User: The target is allophanate hydrolase subunit 1 from Mycobacterium: MSVVSDLIVADTVFDYGDEALLWQFDSSAEVLAATAALRQAALPGVLDIVPAARTVLVKLDGHRYQGVTRHRLRRLQINPRAIETARPTAVSTW

The starting design is a 90-residue minibinder: MDDDLEYLEEMKKEAPPELSKAISEFVSAARAVLEKDDDDDDDDDEDKKEQAYNAAKQMKYMAEAAKNGKGKKAAIKELSDDAKYLRKLL

Modelled complex:
Amino acid sequence: MSVVSDLIVADTVFDYGDEALLWQFDSSAEVLAATAALRQAALPGVLDIVPAARTVLVKLDGHRYQGVTRHRLRRLQINPRAIETARPTAVSTW
Amino acid sequence: MDDDLEYLEEMKKEAPPELSKAISEFVSAARAVLEKDDDDDDDDDEDKKEQAYNAAKQMKYMAEAAKNGKGKKAAIKELSDDAKYLRKLL
């Protein structure tokens, strides 16, 4: 069984200091979908969810949330349809 | 809003040289996106400006932590990556 969203989540979550996490993606569409999934999940200890070009910063209410939230993000499933339908805001002219 | 970008400009005055340079590059790119002409009232332009606002808020959080000695390398990398990304939107 292929679980594509688990692979994306499992490999891309990093600690940022001791009170935040940085969740890295390959595209802005994934960032938007992940932001929506995080807001819907309403995880305890999450103070703010801030998207940027390729990352989402997850600001936490203290160090005690860092490990458990990292684990939860690694298991959080992002709806593939949300990624497919997220508005692409980058114009690739490579 | 420019408030996050103004805050970044103040932080760079006291930041180490590598961080200050990365902040300058990001702020320049973000301002360019936010000041871009809306010639055709294009929906993409509004999305691009929203991306710049969101990125500025993230960079403010990351730069604050970096000034306090937490995550400096990651902050420098993200400031540079987002500046490059925003330049591509122009």
């Amino acid at each position: 069984m292929s679980v594509v969203s688990d692979l994306i989540v499992a490999d891309t979550v990093f600690d940022y200091g001791d009170e935040a996490l940085l969740w890295q993606f390959d595209s802005s569409a994934e960032v938007l979908a992940a932001t929506a999934a995080l807001r819907q999940a309403a995880l305890p200890g999450v103070l703010d969810i801030v998207p940027a070009a390729r990352t989402v910063l997850v600001k936490l209410d203290g160090h005690r949330y860092q490990g458990v939230t990292r684990h939860r993000l690694r298991r959080l499933q992002i709806n593939p349809r949300a990624i497919e339908t997220a508005r692409p805001t980058a114009v690739s002219t490579w | 809003m420019d408030d996050d970008l103004e805050y970044l400009e103040e932080m760079k005055k006291e930041a180490p040289p590598e961080l200050s340079k990365a902040i300058s590059e990001f702020v320049s790119a973000a301002r360019a996106v936010l000041e871009k002409d809306d010639d055709d009232d294009d929906d993409d332009d509004e999305d691009k400006k929203e991306q710049a606002y969101n990125a500025a808020k993230q960079m403010k959080y990351m730069a604050e932590a970096a000034k306090n000695g937490k995550g400096k390398k990651a902050a420098i990398k993200e400031l540079s990556d987002d500046a490059k990304y925003l330049r591509k939107l122009l």

Where do they meet?

Model: The binder's third and fourth helices lie across target strands bearing Y16, L22, D48, V50, T55 and L57, and reach the neighbouring loops at D18 and P51 to A53. All structures and effects on binding described here are computed by a prediction model, not measured in a laboratory. Each candidate mutates the incumbent, the best design so far, and replaces it only by scoring above it.

User: What does E78K/Y85F do?

Model: Predicted binding is reduced. On helix 4, the binder's E78 rests against target L22, whereas lysine hydrogen-bonds to target T55 instead. F85 keeps the tyrosine's contact with target A53. Either the charge reversal or the missing hydroxyl could be responsible.

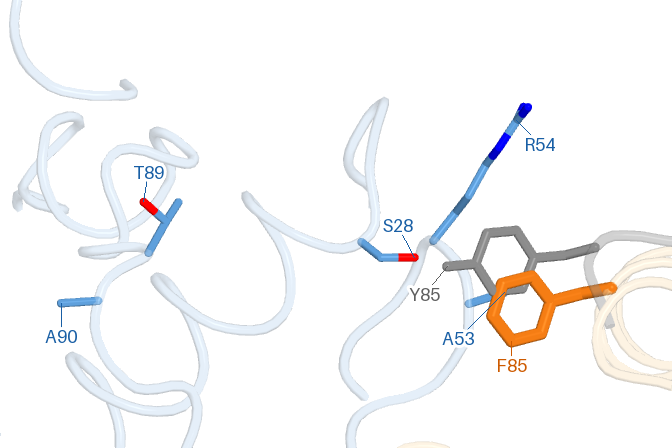
Y85F near target S28, A53 and R54, with the old side chain gray, the new one orange and target residues blue. Here and below, any dashes link polar atoms that lie close in one sampled model; the text counts only contacts that most of the models share.

User: And K48R/G71I/Y85Q?

Model: It scores far below the incumbent. Binder position 48 makes no lasting contact either way, I71 leans on target Y16, and Q85 touches target A53 and R54. The binder shifts, gaining some contacts but losing those of its Q58 with target A52 and Y61 with target V50, along with the backbone hydrogen bond from its M62 to target Y16.

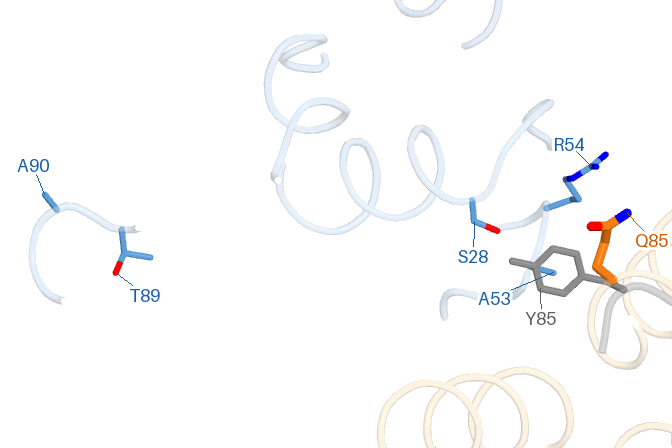
Y85Q beside target S28, A53 and R54.

User: How about A75R/K88Y?

Model: This pair reduces predicted binding. Y88 removes a positive charge near target R54, which might seem helpful, but neither new side chain settles against the target. The binder moves, and its A74 leaves target Y16. Arginine may be a poor fit where the small A75 only grazes that ring.

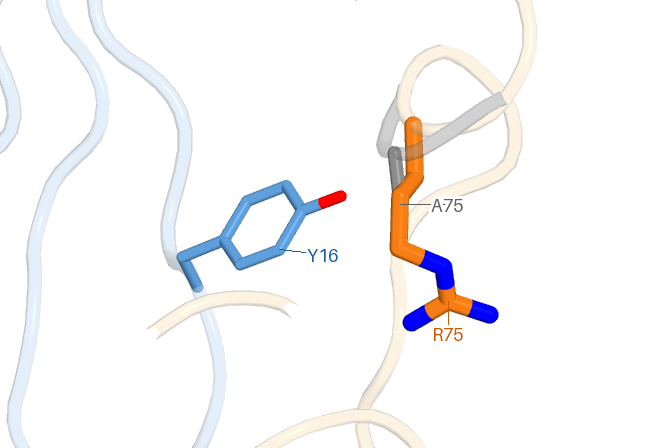
A75R near target Y16, with the old binder superimposed on the new pose.

User: What about Q51A/E78A?

Model: The candidate scores below the incumbent. Binder position 51 stays clear of the target, while A78 no longer reaches target L22. Losing the glutamate's reach is the likelier cause, although the mutations are not separated.

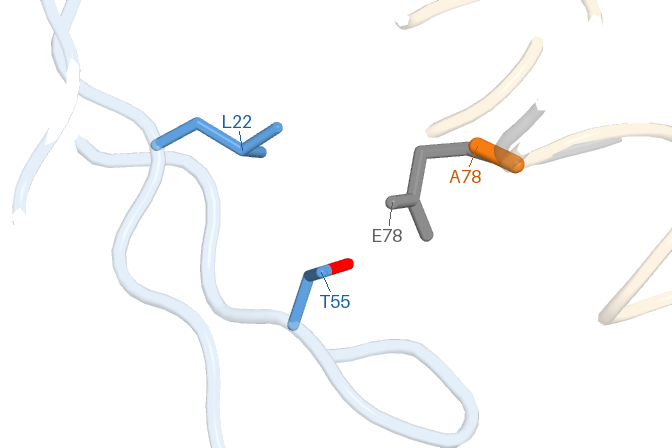
E78A beside target L22 and T55.

User: How does M62H/G71A/Y85R fare?

Model: Predicted binding is reduced. On helix 3, the binder's M62 spans target Y16 and L22. Histidine hydrogen-bonds to Y16 but gives up L22, a nonpolar neighbour that probably suits methionine better. Binder A71 gains contact with Y16, and R85 trades target A53 for the like-charged R54.

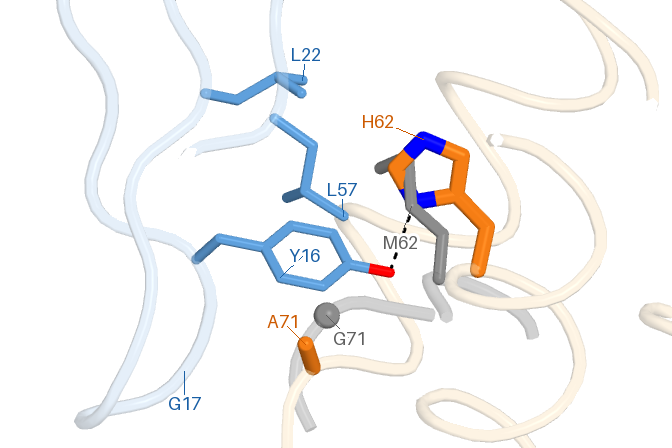
M62H/G71A around target Y16, G17, L22 and L57.

User: And K57M/L89A?

Model: Predicted binding is greatly reduced, and the binder has no reliable placement. Its K57 forms a salt bridge with target D48 and lies along target V50; methionine can mimic the hydrocarbon stem but not the charge. Binder L89 has no stable target contact here, though shortening it could loosen the fold.

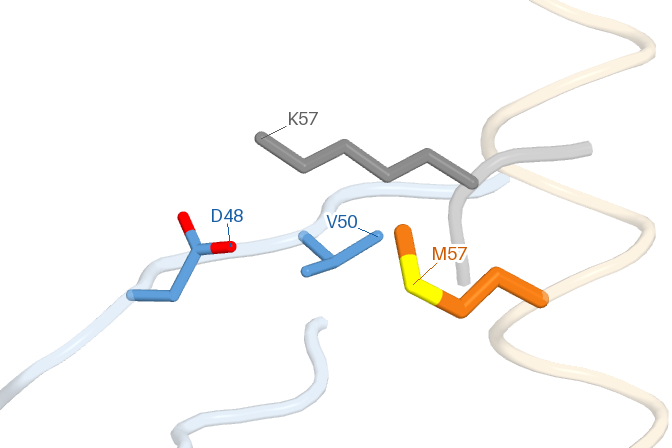
K57M beside target D48 and V50.

User: What happens with Q58S/G71L?

Model: It scores far below the incumbent, with the docking left uncertain. The binder's Q58 sits among target V50, A52 and L57, hydrogen-bonding to the backbone of V50 and to both backbone and side chain of T55. Serine is much shorter, while L71 adds bulk near target Y16. Either could contribute.

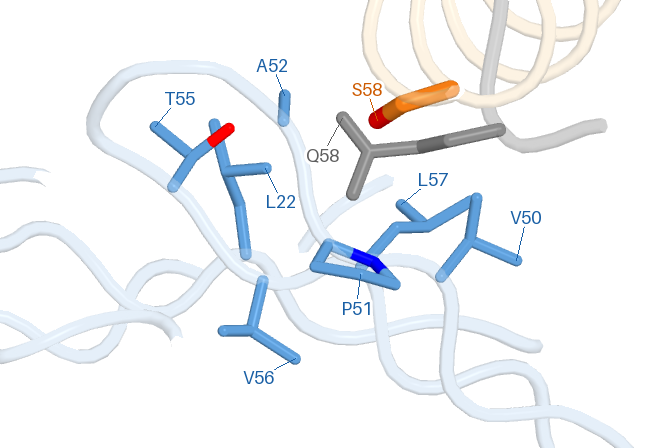
Q58S among target V50, A52, T55 and L57.

User: And Q51L/Q58M/G71N?

Model: This one scores below the incumbent. M58 fills the glutamine's place but lacks its hydrogen bonds, and neither L51 nor N71 engages the target. The binder also loses the salt bridge from its K70 to target D18 and the contact of its E78 with target L22.

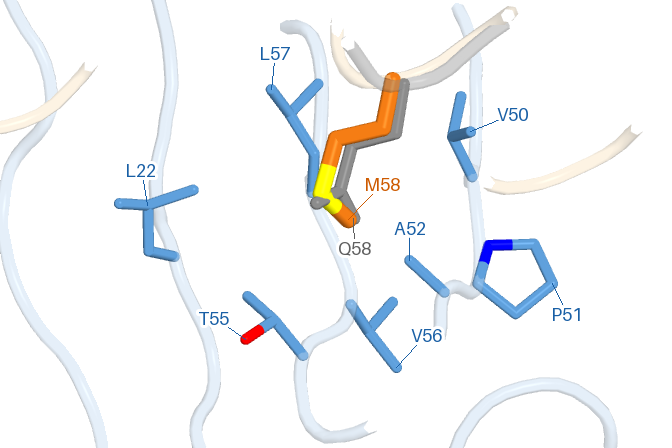
Q58M among target V50, A52, T55 and L57.

User: What about Q58M/A66I/K70R?

Model: Predicted binding is sharply reduced, and no trustworthy pose emerges. Methionine again removes the amide at binder position 58, I66 enlarges a loop residue skimming target Y16, and R70 alters the partner of target D18. Since the previous candidate docks with M58, the accompanying mutations probably matter.

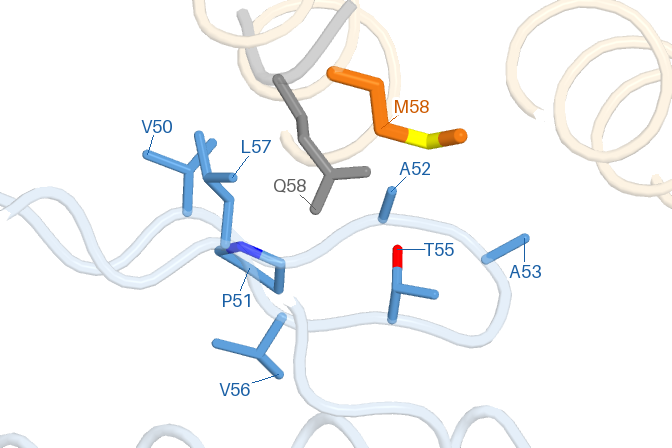
Q58M near target V50, T55 and L57, with the variant overlaid on the earlier design's pose.

User: How does N54D/G71E do?

Model: Predicted binding is improved, making this the incumbent. D54 touches target P51 just as asparagine does. Where glycine only brushes target Y16, E71 lies against Y16 and G17 and hydrogen-bonds to the G17 backbone. That plausibly outweighs the lost links from binder A65 to Y16 and binder K70 to target D18, though D54 may contribute too.

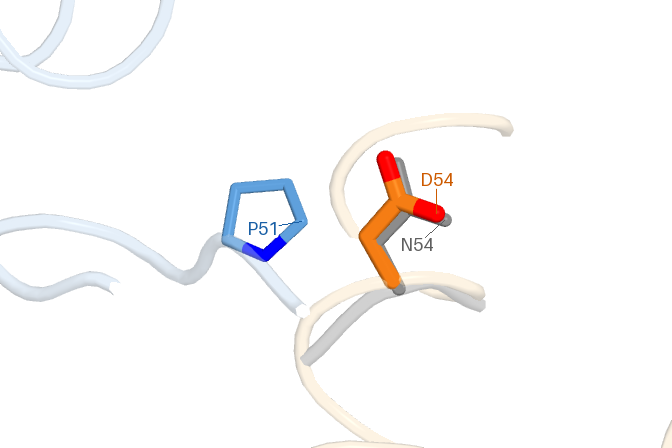
N54D beside target P51.

User: And D44Y/Q58G/E71Q?

Model: It falls far below the incumbent and cannot be docked with confidence. Binder D44 has no regular target partner. G58 removes a whole hydrogen-bonding side chain and may weaken helix 3, while Q71 neutralizes the glutamate beside target G17.

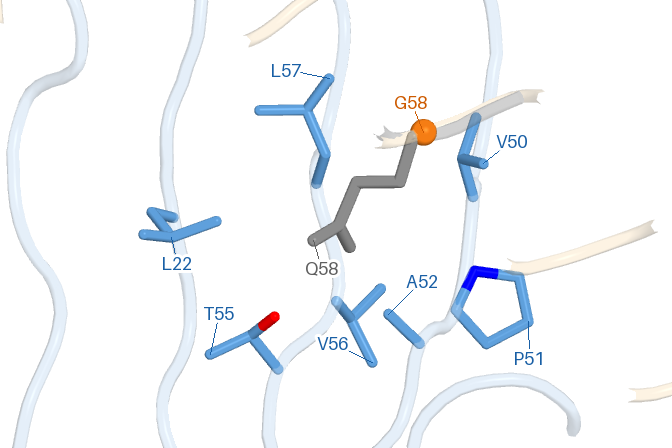
Q58G near target V50, T55 and L57, with the variant overlaid on the earlier design's pose.

User: What does A55L/M59F do?

Model: Predicted binding is greatly reduced, with no dependable pose. The binder's A55 sits against target A52, which its M59 also grazes. Larger side chains there may hold helix 3 away from that loop.

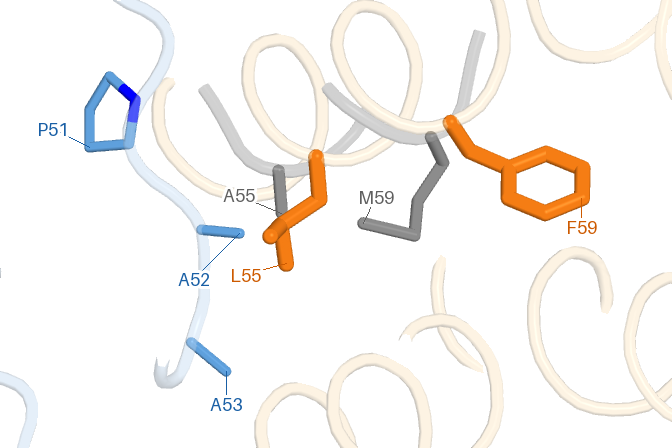
A55L/M59F facing target P51, A52 and A53.

User: And D43F/E71Y?

Model: The candidate scores below the incumbent. F43 stays off the target, Y71 keeps the contacts with target Y16 and G17, including the G17 hydrogen bond, and binder A65 regains Y16. The contacts do not explain the decline.

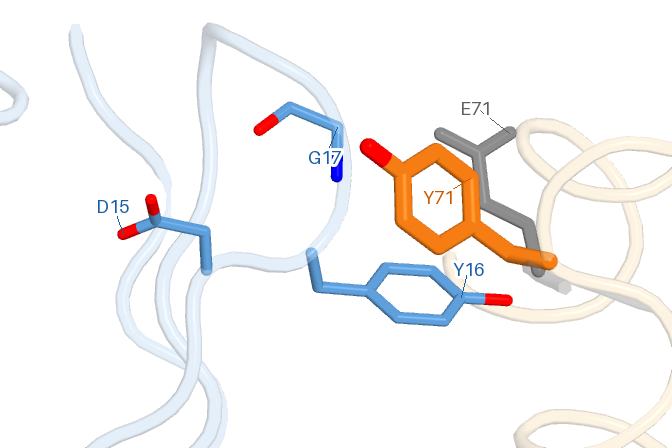
E71Y beside target D15, Y16 and G17.

User: How about A66M/A74M/A75M?

Model: This scores above the incumbent and takes its place. Binder A74 touches only target Y16, but M74 extends across F14, Y16 and L22, a hydrophobic patch suited to a flexible nonpolar chain. M66 and M75 merely skim Y16, so M74 is the likeliest contributor, though it is not isolated. Elsewhere, binder A65 returns to Y16, the backbone of binder E71 hydrogen-bonds to it, and binder K67 meets target D18, while binder Q58 leaves target A52.

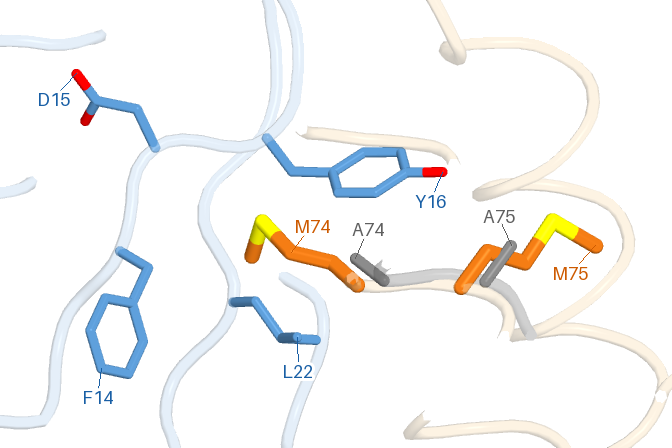
A74M/A75M near target F14, Y16 and L22.

User: What about Q51I/D82N?

Model: Predicted binding is improved, and both mutations join the incumbent. I51 makes no lasting target contact, N82 keeps the aspartate's hydrogen bond to the backbone of target A53, and binder Q58 recovers target A52. A neutral amide may be easier to bury than a charge, but the contacts say little about the gain.

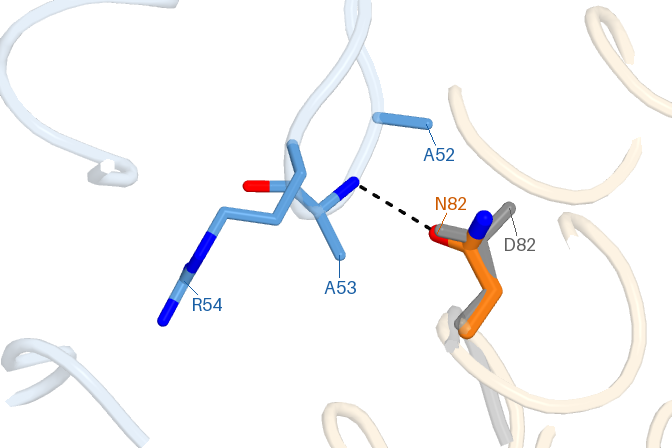
D82N beside target A52, A53 and R54.

User: And K70I/K88R?

Model: Predicted binding is reduced. Binder K88 now rests on target W94, and arginine does likewise. I70 loses the lysine's faint contact with target D15, and the neighbouring binder E71 loses its backbone hydrogen bond to target Y16, suggesting a disturbance at that end of helix 4.

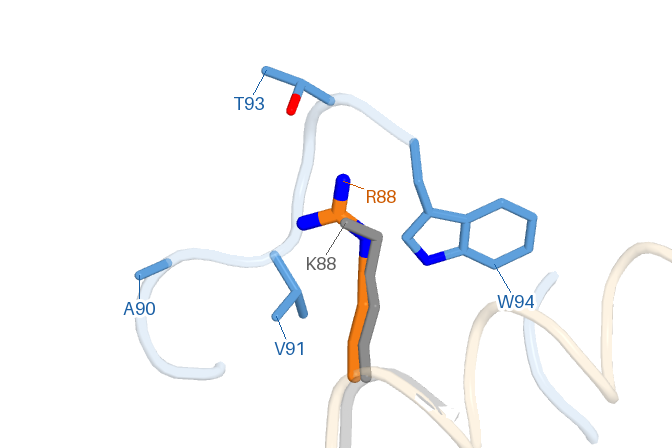
K88R near target V91 and W94.

User: How does Q58I/Y61N fare?

Model: It scores far below the incumbent, without a credible pose. The binder's Y61 covers target V50, L57 and K59 and hydrogen-bonds to target D48, a span asparagine is too short to match. Isoleucine also cannot supply the hydrogen bonds of Q58, so neighbouring anchors go together.

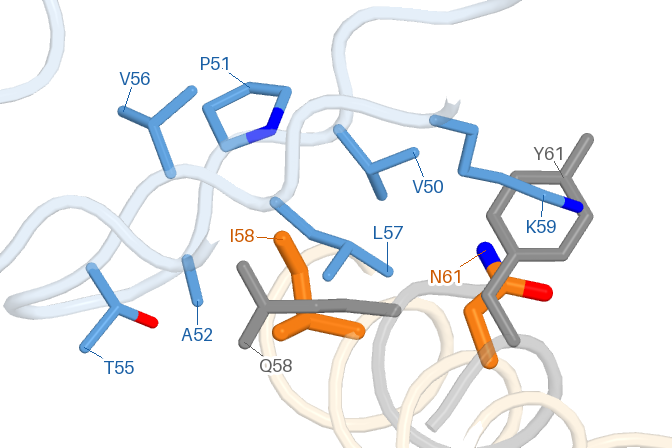
Q58I/Y61N facing target V50, T55, L57 and K59.

User: What happens with E71Y/M74Y?

Model: There is a large reduction in predicted binding. Y74 leaves the patch of target F14, Y16 and L22, and Y71 only grazes target D15 and G17. The binder shifts, breaking the hydrogen bonds from its Q58 to the target T55 backbone and from its M62 backbone to Y16. Y71 holds its contacts in the earlier D43F/E71Y candidate, so the rigid ring at 74, or the pairing of rings, may be what fits poorly.

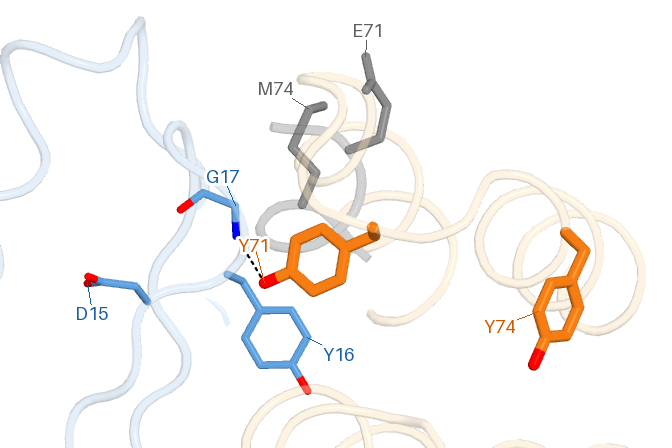
E71Y/M74Y near target D15, Y16 and G17, with the old binder superimposed on the new pose.

User: And D54N/Q58S/K88R?

Model: Predicted binding is essentially unchanged, so the incumbent stays. N54 still touches target P51, R88 leaves target W94, and S58 keeps only a contact with target V50. The contacts do not explain why losing the glutamine's hydrogen bonds costs so little. Perhaps the revised helix 4 now provides enough support.

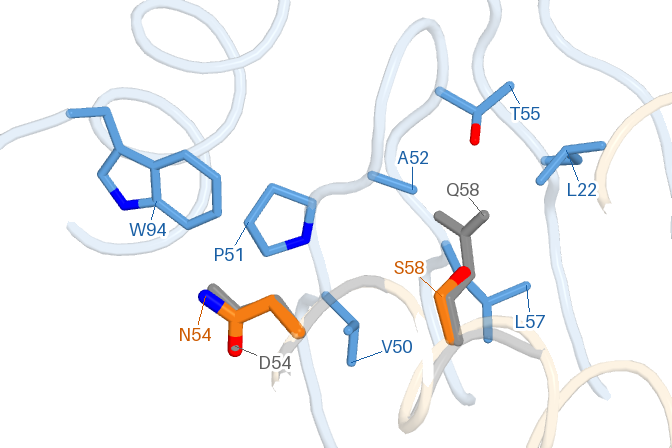
Q58S/D54N near target V50, P51, T55 and L57.

User: Which design comes out best overall?

Model: The one carrying Q51I/N54D/A66M/G71E/A74M/A75M/D82N, which scores far above the start and has a confidently predicted interface: MDDDLEYLEEMKKEAPPELSKAISEFVSAARAVLEKDDDDDDDDDEDKKEIAYDAAKQMKYMAEAMKNGKEKKMMIKELSDNAKYLRKLL

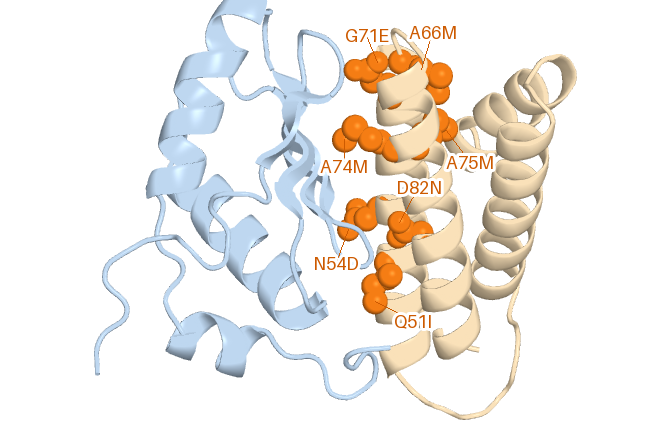
The final complex, with the target pale blue, the binder pale orange and side chains that differ from the start as orange spheres.

User: So what does this target want from a binder?

Model: On helix 3, the predictions favor a positive K57 opposite target D48, an aromatic Y61 over target V50 and L57, and a small residue at 55 against target A52. Glutamine at 58 hydrogen-bonds to target V50 and T55, although serine is tolerated in one combination.

Around target Y16, they favor flexible, nonpolar M62 and M74, which also cover target L22, with E71 bonding to the target G17 backbone and K67 pairing with target D18. Further along helix 4, E78 reaches target L22 and T55, the amide of N82 bonds to the target A53 backbone, and Y85 hydrogen-bonds to target S28. Binder K84 and K88 lie against target W94, and L89 against target V91.

The predictions disfavor added bulk at binder positions 55 and 59, paired aromatic rings at 71 and 74, loss of the charge at 57, and short side chains at 61 or 78. Because every candidate combines mutations, these preferences for individual positions remain inferences.